The target is hydrogenase expression/formation protein: MSKAIKRLTNDLGYPLLDAASYDDFASAKGERVVFLTGDPVKNLETDDVAAILPELVQAFQYRFKPAVVDRAIEQSLRERYDVWPTPSLLFLRDGALIGAVPKVREWPDYLSEIKSILDRPQPATAQ

The starting binder is an antibody Fv: VH: QVQLVQSGAEVKKPGASVKVSCKASGYTKTRLSINWMRQAPGQGLEWMGWIFLNDGFAKYADKFQGRVTFTLDTSISTAYMELSRLRSDDTAVYYCARIEFSSGHLDYWGQGTLVTVSS VL: DVVMTQSPLSLPVTLGQPASISCRSSQSLSPIFIPYRFHWYLQKPGQSPQLLIYKVSNRASGVPDRFSGSGSGTDFTLKISRVEAEDVGVYYCMQNFYAPITFGQGTKLEIK

Predicted structure:
């Protein structure tokens, strides 16, 4: 893991979700954001997203709870949610995907896109 | 250091299109977006939108949506802004500028491209 | 859109005297412990804008220490402790905390 990703898990206490822990975190009541990092060596944007994610959580006053996805389950989650770019921020509500922000954005676009995602009603296909 | 060099001044008639280039030189590997601004004569700065150098993803200010297109040629590190259906009030100096991603400030600016739209 | 309102719009100053430029945003640019995305630029006559101060108070490389920035919430200030001839130009504040990115209308500093 890059230094920026280690800051999230080690210094800020974000869960690192693996196959055993993902579903309990993702299905919990309320909003979640899960970070699909991709390979931080190949993806230059990964550390940029890692650097701003704590500020995004603060800007929305901890409305959504953050976690980092372990690379070992990353491919299965990309298939599950049909979100293929990395890095990506996936937003969940009560276990259902409500939106994603793929790649990197400028700060103002993150705020407007995340607000738009959080304002969405529960997806019709949620089970 | 990074330099942004823009294409030369243009004179256009109403209804035409203009394409301004912005070439990044001295650039090695940074994770940046190129922002486009314009400045009408005697007026302030107006943001037009941005394009991310690494993947070509573009976002446009609402005012320009449908008239402006940003493109990128990564082989020569050059961004382009094309503005269509020109009007006389599109007369301005057009700037490209690089954003420093962590802070969101515009740290390097192109020299500007004067586009004049007249009958 | 966040409106950035600068005051004054025209600022004639005697060489060697202090100058102060105010910028007010129409809404708070970060009401909690998040670094402000608020910046100052100088456009000298016939030139492109150049970064002067980033994140409220940080001087860009090569900017003299006679320039300082401060502020929080909606109120931001740029100060020049002693104006020099090279300081002539138009000063712009800018925010990129909220979409879309917006600039102040500019403050023209002139030597009287």
């Amino acid at each position: 893991m890059s230094k920026a990703i280690k800051r999230l898990t080690n210094d800020l206490g974000y869960p690192l979700l693996d196959a055993a822990s993902y579903d309990d975190f993702a299905s919990a009541k309320g909003e979640r954001v899960v970070f699909l990092t991709g390979d931080p060596v190949k993806n230059l944007e990964t550390d940029d997203v890692a650097a701003i994610l704590p500020e995004l959580v603060q800007a929305f006053q901890y409305r959504f709870k953050p976690a980092v996805v372990d690379r070992a389950i990353e491919q299965s989650l990309r298939e599950r949610y049909d979100v293929w770019p990395t890095p990506s921020l996936l937003f969940l509500r009560d276990g259902a995907l409500i939106g994603a922000v793929p790649k990197v954005r400028e700060w103002p676009d993150y705020l407007s896109e995340i607000k738009s995602i959080l304002d969405r009603p529960q997806p019709a296909t949620a089970q | 250091q990074v330099q942004l060099v823009q294409s030369g001044a243009e004179v256009k008639k109403p209804g035409a299109s203009v394409k301004v280039s912005c070439k990044a030189s001295g650039y090695t590997k940074t994770r940046l977006s190129i922002n486009w601004m314009r400045q009408a004569p005697g007026q302030g700065l107006e943001w037009m939108g941005w394009i991310f150098l690494n993947d070509g993803f573009a976002k446009y200010a609402d005012k320009f949506q449908g008239r402006v297109t940003f493109t990128l040629d990564t082989s020569i590190s050059t961004a382009y802004m094309e503005l269509s259906r020109l009007r006389s009030d599109d007369t301005a100096v057009y700037y490209c500028a690089r954003i420093e991603f962590s802070s969101g400030h515009l740290d390097y600016w192109g020299q500007g491209t004067l586009v004049t739209v007249s009958s | 859109d966040v409106v950035m309102t600068q005051s004054p719009l025209s600022l004639p100053v005697t060489l060697g005297q202090p100058a102060s430029i105010s910028c007010r945003s129409s809404q708070s640019l970060s009401p909690i412990f998040i670094p402000y995305r608020f910046h100052w630029y100088l456009q000298k006559p016939g030139q492109s804008p150049q970064l002067l101060i980033y994140k409220v108070s940080n001087r860009a490389s090569g900017v003299p220490d006679r320039f300082s920035g401060s502020g929080s919430g909606t109120d931001f200030t740029l100060k020049i402790s002693r104006v020099e001839a090279e300081d002539v130009g138009v000063y712009y504040c800018m925010q990129n905390f909220y979409a879309p990115i917006t600039f102040g209308q500019g403050t023209k500093l002139e030597i009287k």

The target site combines a largely helical, acidic stretch (E45, D48, E55, continuing to Q58 and A59) with a loop and helix spanning K103 to L111. Binder residues are marked heavy-chain or light-chain and numbered sequentially along each chain, not by an antibody scheme; unmarked residues are the target's. All structures and outcomes here are predictions, not measurements. Each variant is compared with the reference, the best design so far, initially the starting Fv.

## Variant 1

Q: Light-chain F33 grazes Q58, and light-chain N96 rests against P108. What does light-chain F33L+N96E do?

A: Computed binding goes down, and the reference stays. No reliable pose emerges, so contacts cannot show which substitution is responsible.

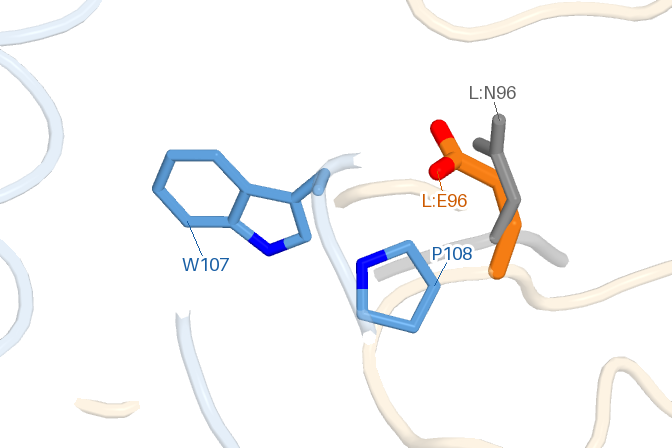
Light-chain N96E beside W107 and P108, with the old side chain gray, the new one orange and target residues blue. Here and below, any dashes link polar atoms that lie close in one sampled model; the text counts only contacts that most of the models share.

## Variant 2

Q: Heavy-chain F52 contacts E45 and V104. Light-chain F97 lies against W107 and L111, with a backbone hydrogen bond to W107. How does heavy-chain F52L + light-chain F97R fare?

A: It ranks lower and is dropped. Its placement is uncertain, but arginine plausibly suits the nonpolar W107 and L111 patch poorly.

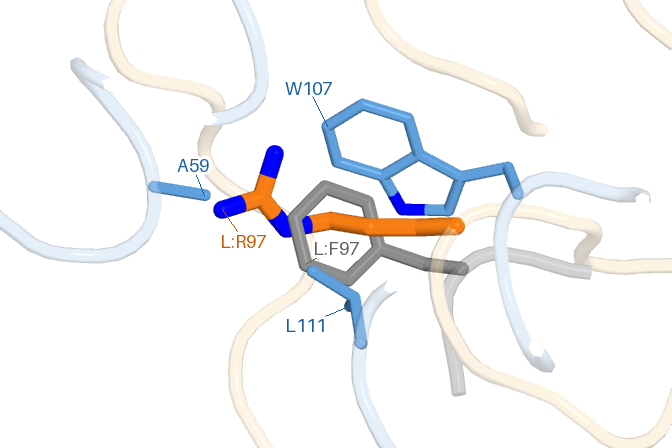
Light-chain F97R, overlaid on the earlier pose, with A59, W107 and L111.

## Variant 3

Q: Heavy-chain F101 touches D48, I52 and V104; light-chain I34 touches Q58, A59 and W107. What follows from heavy-chain F101P + light-chain I34E?

A: Predicted binding is reduced, so neither is kept. No dependable pose results. Losing an aromatic ring and adding negative charge near an acidic site could both hurt.

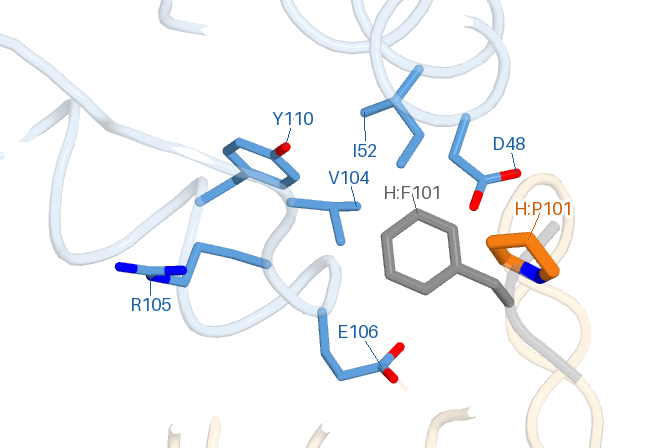
Heavy-chain F101P among D48, I52, V104, R105, E106 and Y110.

## Variant 4

Q: Heavy-chain N54 brushes E45, while light-chain R37 forms a salt bridge with E55 and leans on W107. Where does heavy-chain N54S + light-chain R37T rank?

A: Lower, and the reference stands. The pose is unresolved, but threonine cannot form that salt bridge, a likely cost.

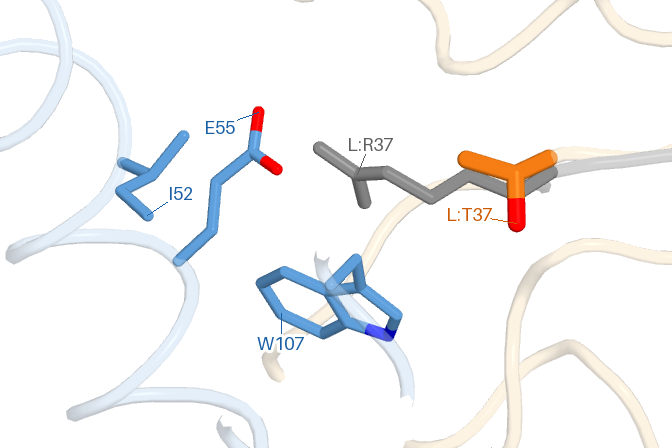
Light-chain R37T, overlaid on the earlier pose, with I52, E55 and W107.

## Variant 5

Q: Heavy-chain F52 contacts E45 and V104, whereas heavy-chain S102 has no stable contact. What does heavy-chain F52K+S102R do?

A: Computed binding goes up, making this the reference. The lysine keeps both contacts and adds a salt bridge to E45; the arginine reaches A51. Positive charge probably complements the acidic surface, though neither substitution is tested alone.

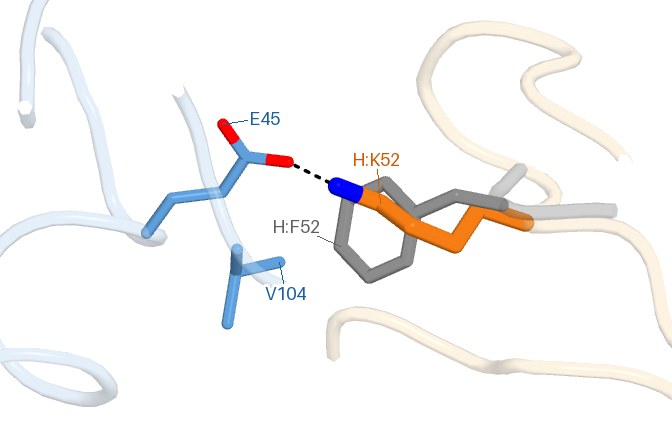
Heavy-chain F52K with E45 and V104.

## Variant 6

Q: Light-chain A99 sits against P108. How does light-chain A99Y compare?

A: It ranks higher and is carried forward. Tyrosine covers both P108 and D109, which may explain the gain. Contacts shift elsewhere too: heavy-chain N35 and K52 gain hydrogen bonds to E106 and the V104 backbone, respectively, while light-chain F97 loses its bond to W107.

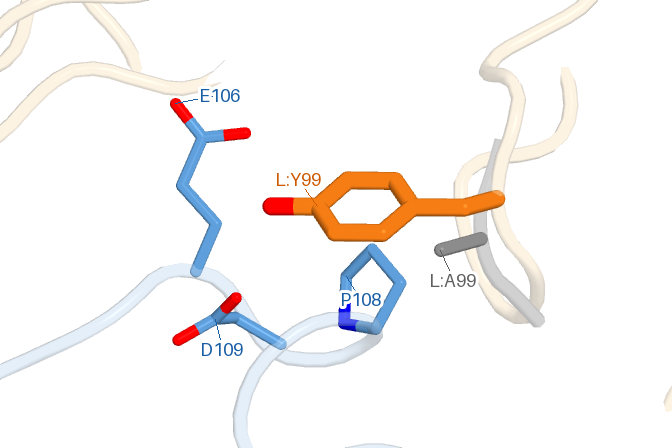
Light-chain A99Y with E106, P108 and D109.

## Variant 7

Q: Heavy-chain R31 touches L44 and forms a salt bridge with D48; light-chain I32 contacts Q58, A59 and Q61. What happens with heavy-chain R31Y + light-chain I32T?

A: Predicted binding is greatly reduced, and the reference holds. The tyrosine only skims E45, and the threonine retains just Q61. Losing the salt bridge may contribute, as may lost heavy-chain contacts with R105 and E106.

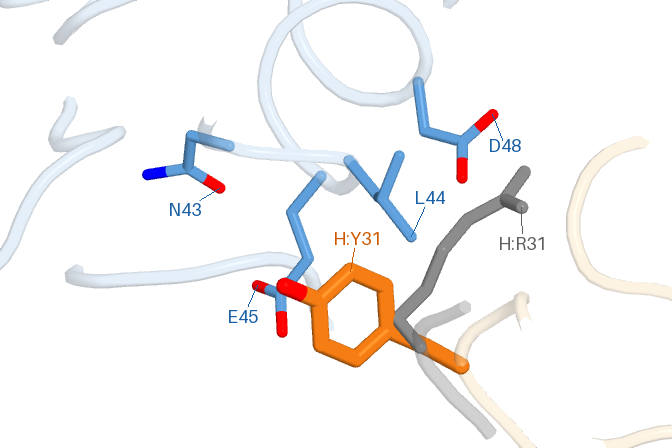
Heavy-chain R31Y with N43, L44, E45 and D48.

## Variant 8

Q: Heavy-chain R31 pairs with D48, and heavy-chain I99 rests on E106. How does heavy-chain R31L+I99E fare?

A: It ranks far lower and is discarded. No trustworthy pose is found. Removing a positive charge while placing a carboxylate beside E106 probably makes a poor electrostatic match.

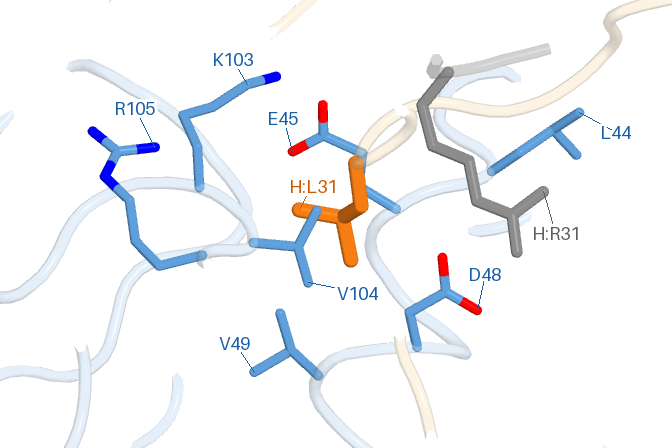
Heavy-chain R31L, overlaid on the earlier pose, with L44, E45, D48, V49, K103, V104 and R105.

## Variant 9

Q: Heavy-chain I99 contacts E106; heavy-chain H105 has no lasting target contact. What does heavy-chain I99G+H105A do?

A: Computed binding goes down sharply, so the reference stays. The pose is uncertain. Trimming both side chains may remove packing and loosen their loop, CDR-H3.

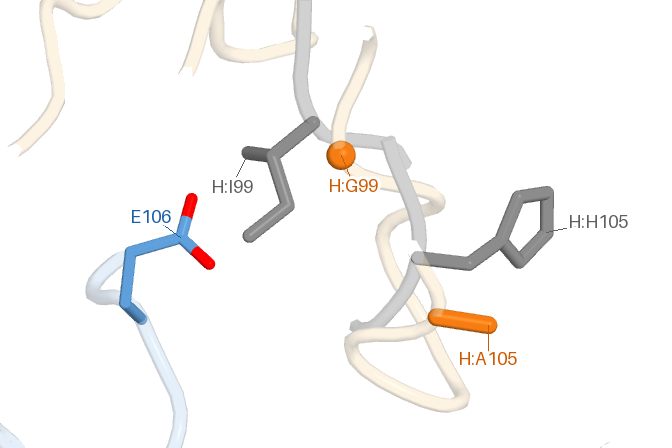
Heavy-chain I99G+H105A with E106.

## Variant 10

Q: Light-chain Y99 covers P108 and D109. What is the effect of light-chain Y99F?

A: Predicted binding is reduced, and tyrosine stays. Phenylalanine loses D109 and only grazes P108, while heavy-chain K52 loses its salt bridge to E45. Since only the hydroxyl is removed, that group probably helps seat the ring beside D109.

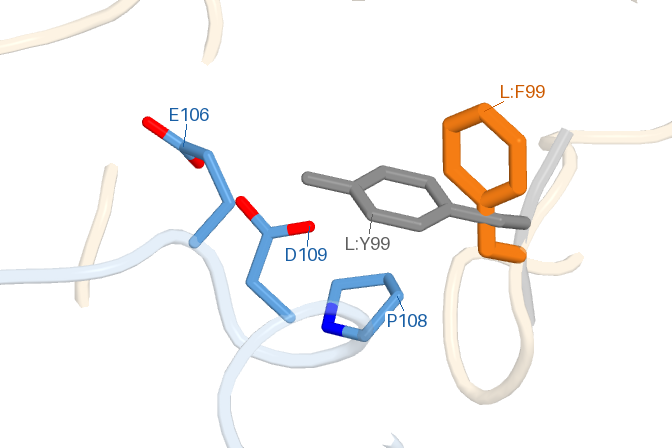
Light-chain Y99F with E106, P108 and D109.

## Variant 11

Q: Heavy-chain R31 engages L44 and D48; light-chain F97 lies against W107 and L111. Where does heavy-chain R31S + light-chain F97R rank?

A: Far lower, and neither is retained. There is no reliable pose to inspect, but giving up a salt bridge and aromatic packing together is a plausible cause.

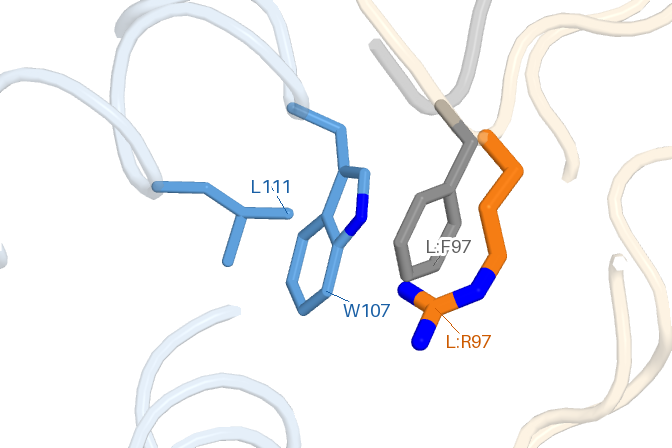
Light-chain F97R with W107 and L111.

## Variant 12

Q: Light-chain I32 contacts Q58, A59 and Q61, and light-chain I34 now touches Q58. What follows from light-chain I32G+I34A?

A: Predicted binding is improved, giving a new reference. The glycine merely brushes Q58 and Q61, while the alanine meets Q58 and A59. Smaller side chains may let CDR-L1 settle more comfortably, though the contacts alone do not explain the gain.

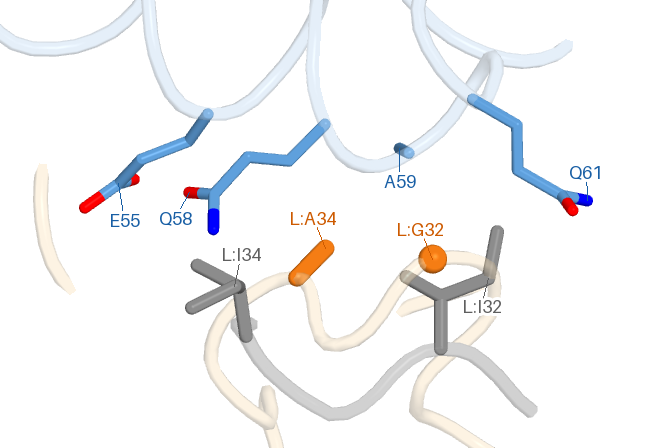
Light-chain I32G+I34A with E55, Q58, A59 and Q61.

## Variant 13

Q: Heavy-chain F57 leans on R105, and heavy-chain I99 on E106. How does heavy-chain F57D+I99G compare?

A: It ranks lower and is set aside. Neither new residue holds a target contact, so aspartate forms no stable pair with R105. The lost packing apparently outweighs a new hydrogen bond from light-chain Y99 to D109.

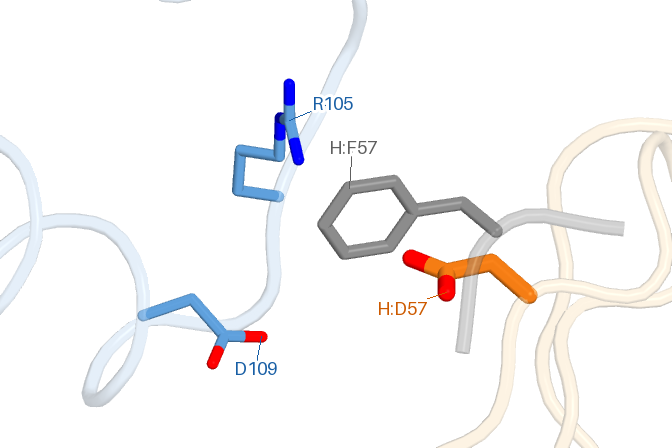
Heavy-chain F57D with R105 and D109.

## Variant 14

Q: Heavy-chain E100 has no stable target contact, and light-chain I101 just reaches E106 and P108. What does heavy-chain E100D + light-chain I101Y do?

A: Computed binding goes up, and both join the reference. The tyrosine hydrogen-bonds to E106 and rests against P108; the aspartate makes no lasting contact. Light-chain F33 and P35 gain contacts around Q58, while heavy-chain N35 loses its bond to E106 and heavy-chain K52 its bridge to E45. Tyrosine's polar tip and ring seem to suit this spot, but the two substitutions' effects cannot be separated.

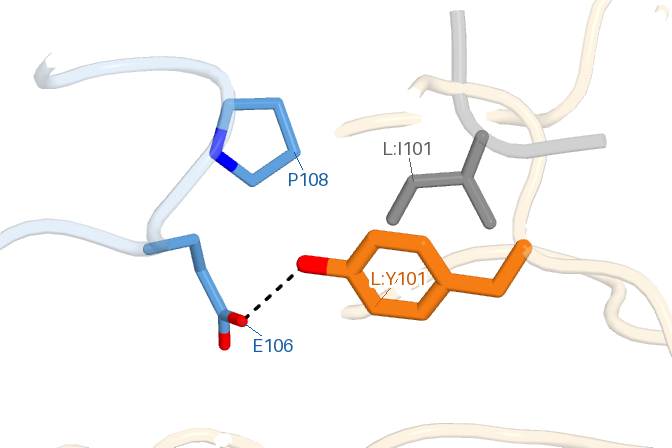
Light-chain I101Y with E106 and P108.

## Variant 15

Q: Light-chain A34 touches A59; light-chain Y99 covers P108 and D109, hydrogen-bonding to the latter. How does light-chain A34Y+Y99W fare?

A: It ranks far lower, leaving the reference in place. Tryptophan preserves those contacts and adds E106, but the new tyrosine only skims Q58, and light-chain P35 loses Q58 and A59. Crowding in CDR-L1 is a possible cause, although tryptophan may also contribute.

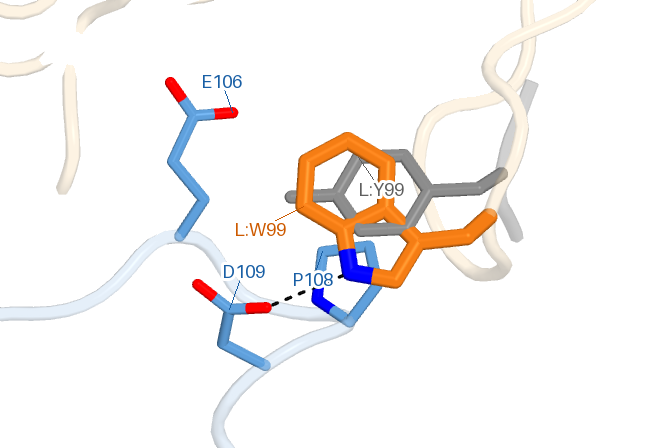
Light-chain Y99W with E106, P108 and D109.

## Variant 16

Q: Heavy-chain R31 now forms a salt bridge with E45 and sits near the like-charged K103. Light-chain G32 brushes Q58 and Q61. What happens with heavy-chain R31L + light-chain G32A?

A: Predicted binding is essentially unchanged, and the reference stays. The leucine holds no contact, and heavy-chain S33 loses its bond to E106, but the alanine meets Q61 and heavy-chain L32 reaches E45. The arginine may matter less here because heavy-chain R102 pairs with D48 in the reference.

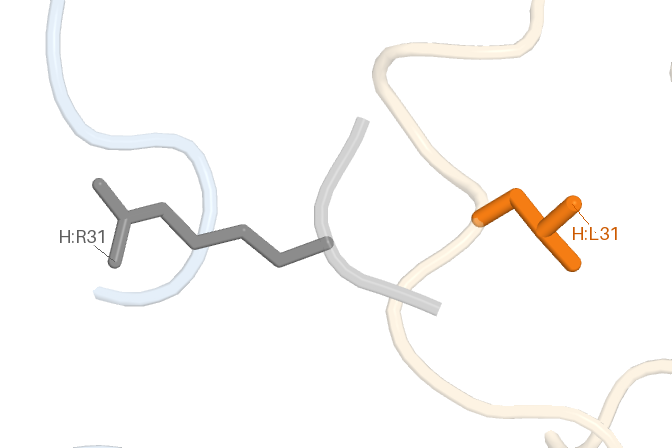
Heavy-chain R31L, with the old binder overlaid on the new pose and no target residue close enough to draw.

## The resulting design

Variant 14 is the best overall and ranks far higher than the start. It carries heavy-chain F52K+E100D+S102R and light-chain I32G+I34A+A99Y+I101Y, and its interface is predicted with confidence.

Its sequence is: VH: QVQLVQSGAEVKKPGASVKVSCKASGYTKTRLSINWMRQAPGQGLEWMGWIKLNDGFAKYADKFQGRVTFTLDTSISTAYMELSRLRSDDTAVYYCARIDFRSGHLDYWGQGTLVTVSS VL: DVVMTQSPLSLPVTLGQPASISCRSSQSLSPGFAPYRFHWYLQKPGQSPQLLIYKVSNRASGVPDRFSGSGSGTDFTLKISRVEAEDVGVYYCMQNFYYPYTFGQGTKLEIK

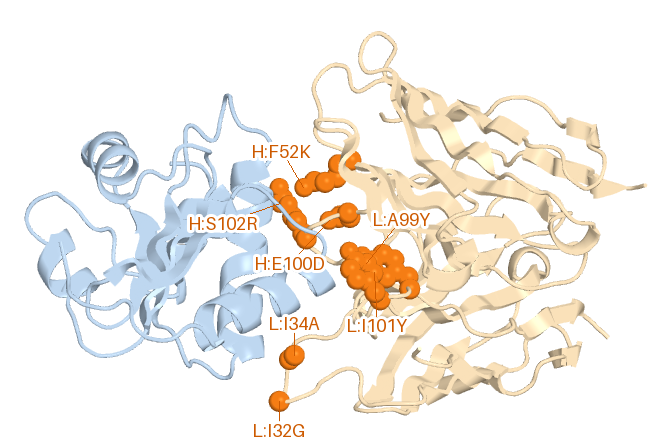
The final complex, with the target pale blue, the binder pale orange and side chains that differ from the start as orange spheres.

## What this target wants

The predictions favor positive side chains facing the acidic stretch: heavy-chain R102 at D48, heavy-chain R31 at E45, and light-chain R37 and K55 at E55. Heavy-chain R31 appears replaceable in the final setting, at least alongside light-chain G32A.

From V104 to L111, they favor nonpolar packing supported by hydrogen bonds. Heavy-chain W50, I99 and F101 and light-chain F97 supply packing, while heavy-chain K52 bonds to the V104 backbone. Light-chain Y99 and Y101 do both, touching P108 and bonding to D109 and E106, respectively. The clearest evidence is at light-chain 99, where tyrosine outranks both alanine and phenylalanine in single substitutions. Near Q58 and A59, small residues are favored at light-chain 32 and 34.

Paired substitutions suggest, less firmly, what to avoid: acidic replacements for packing residues, arginine at light-chain 97, bulk at light-chain 34, and removing light-chain R37 or heavy-chain I99 or F101.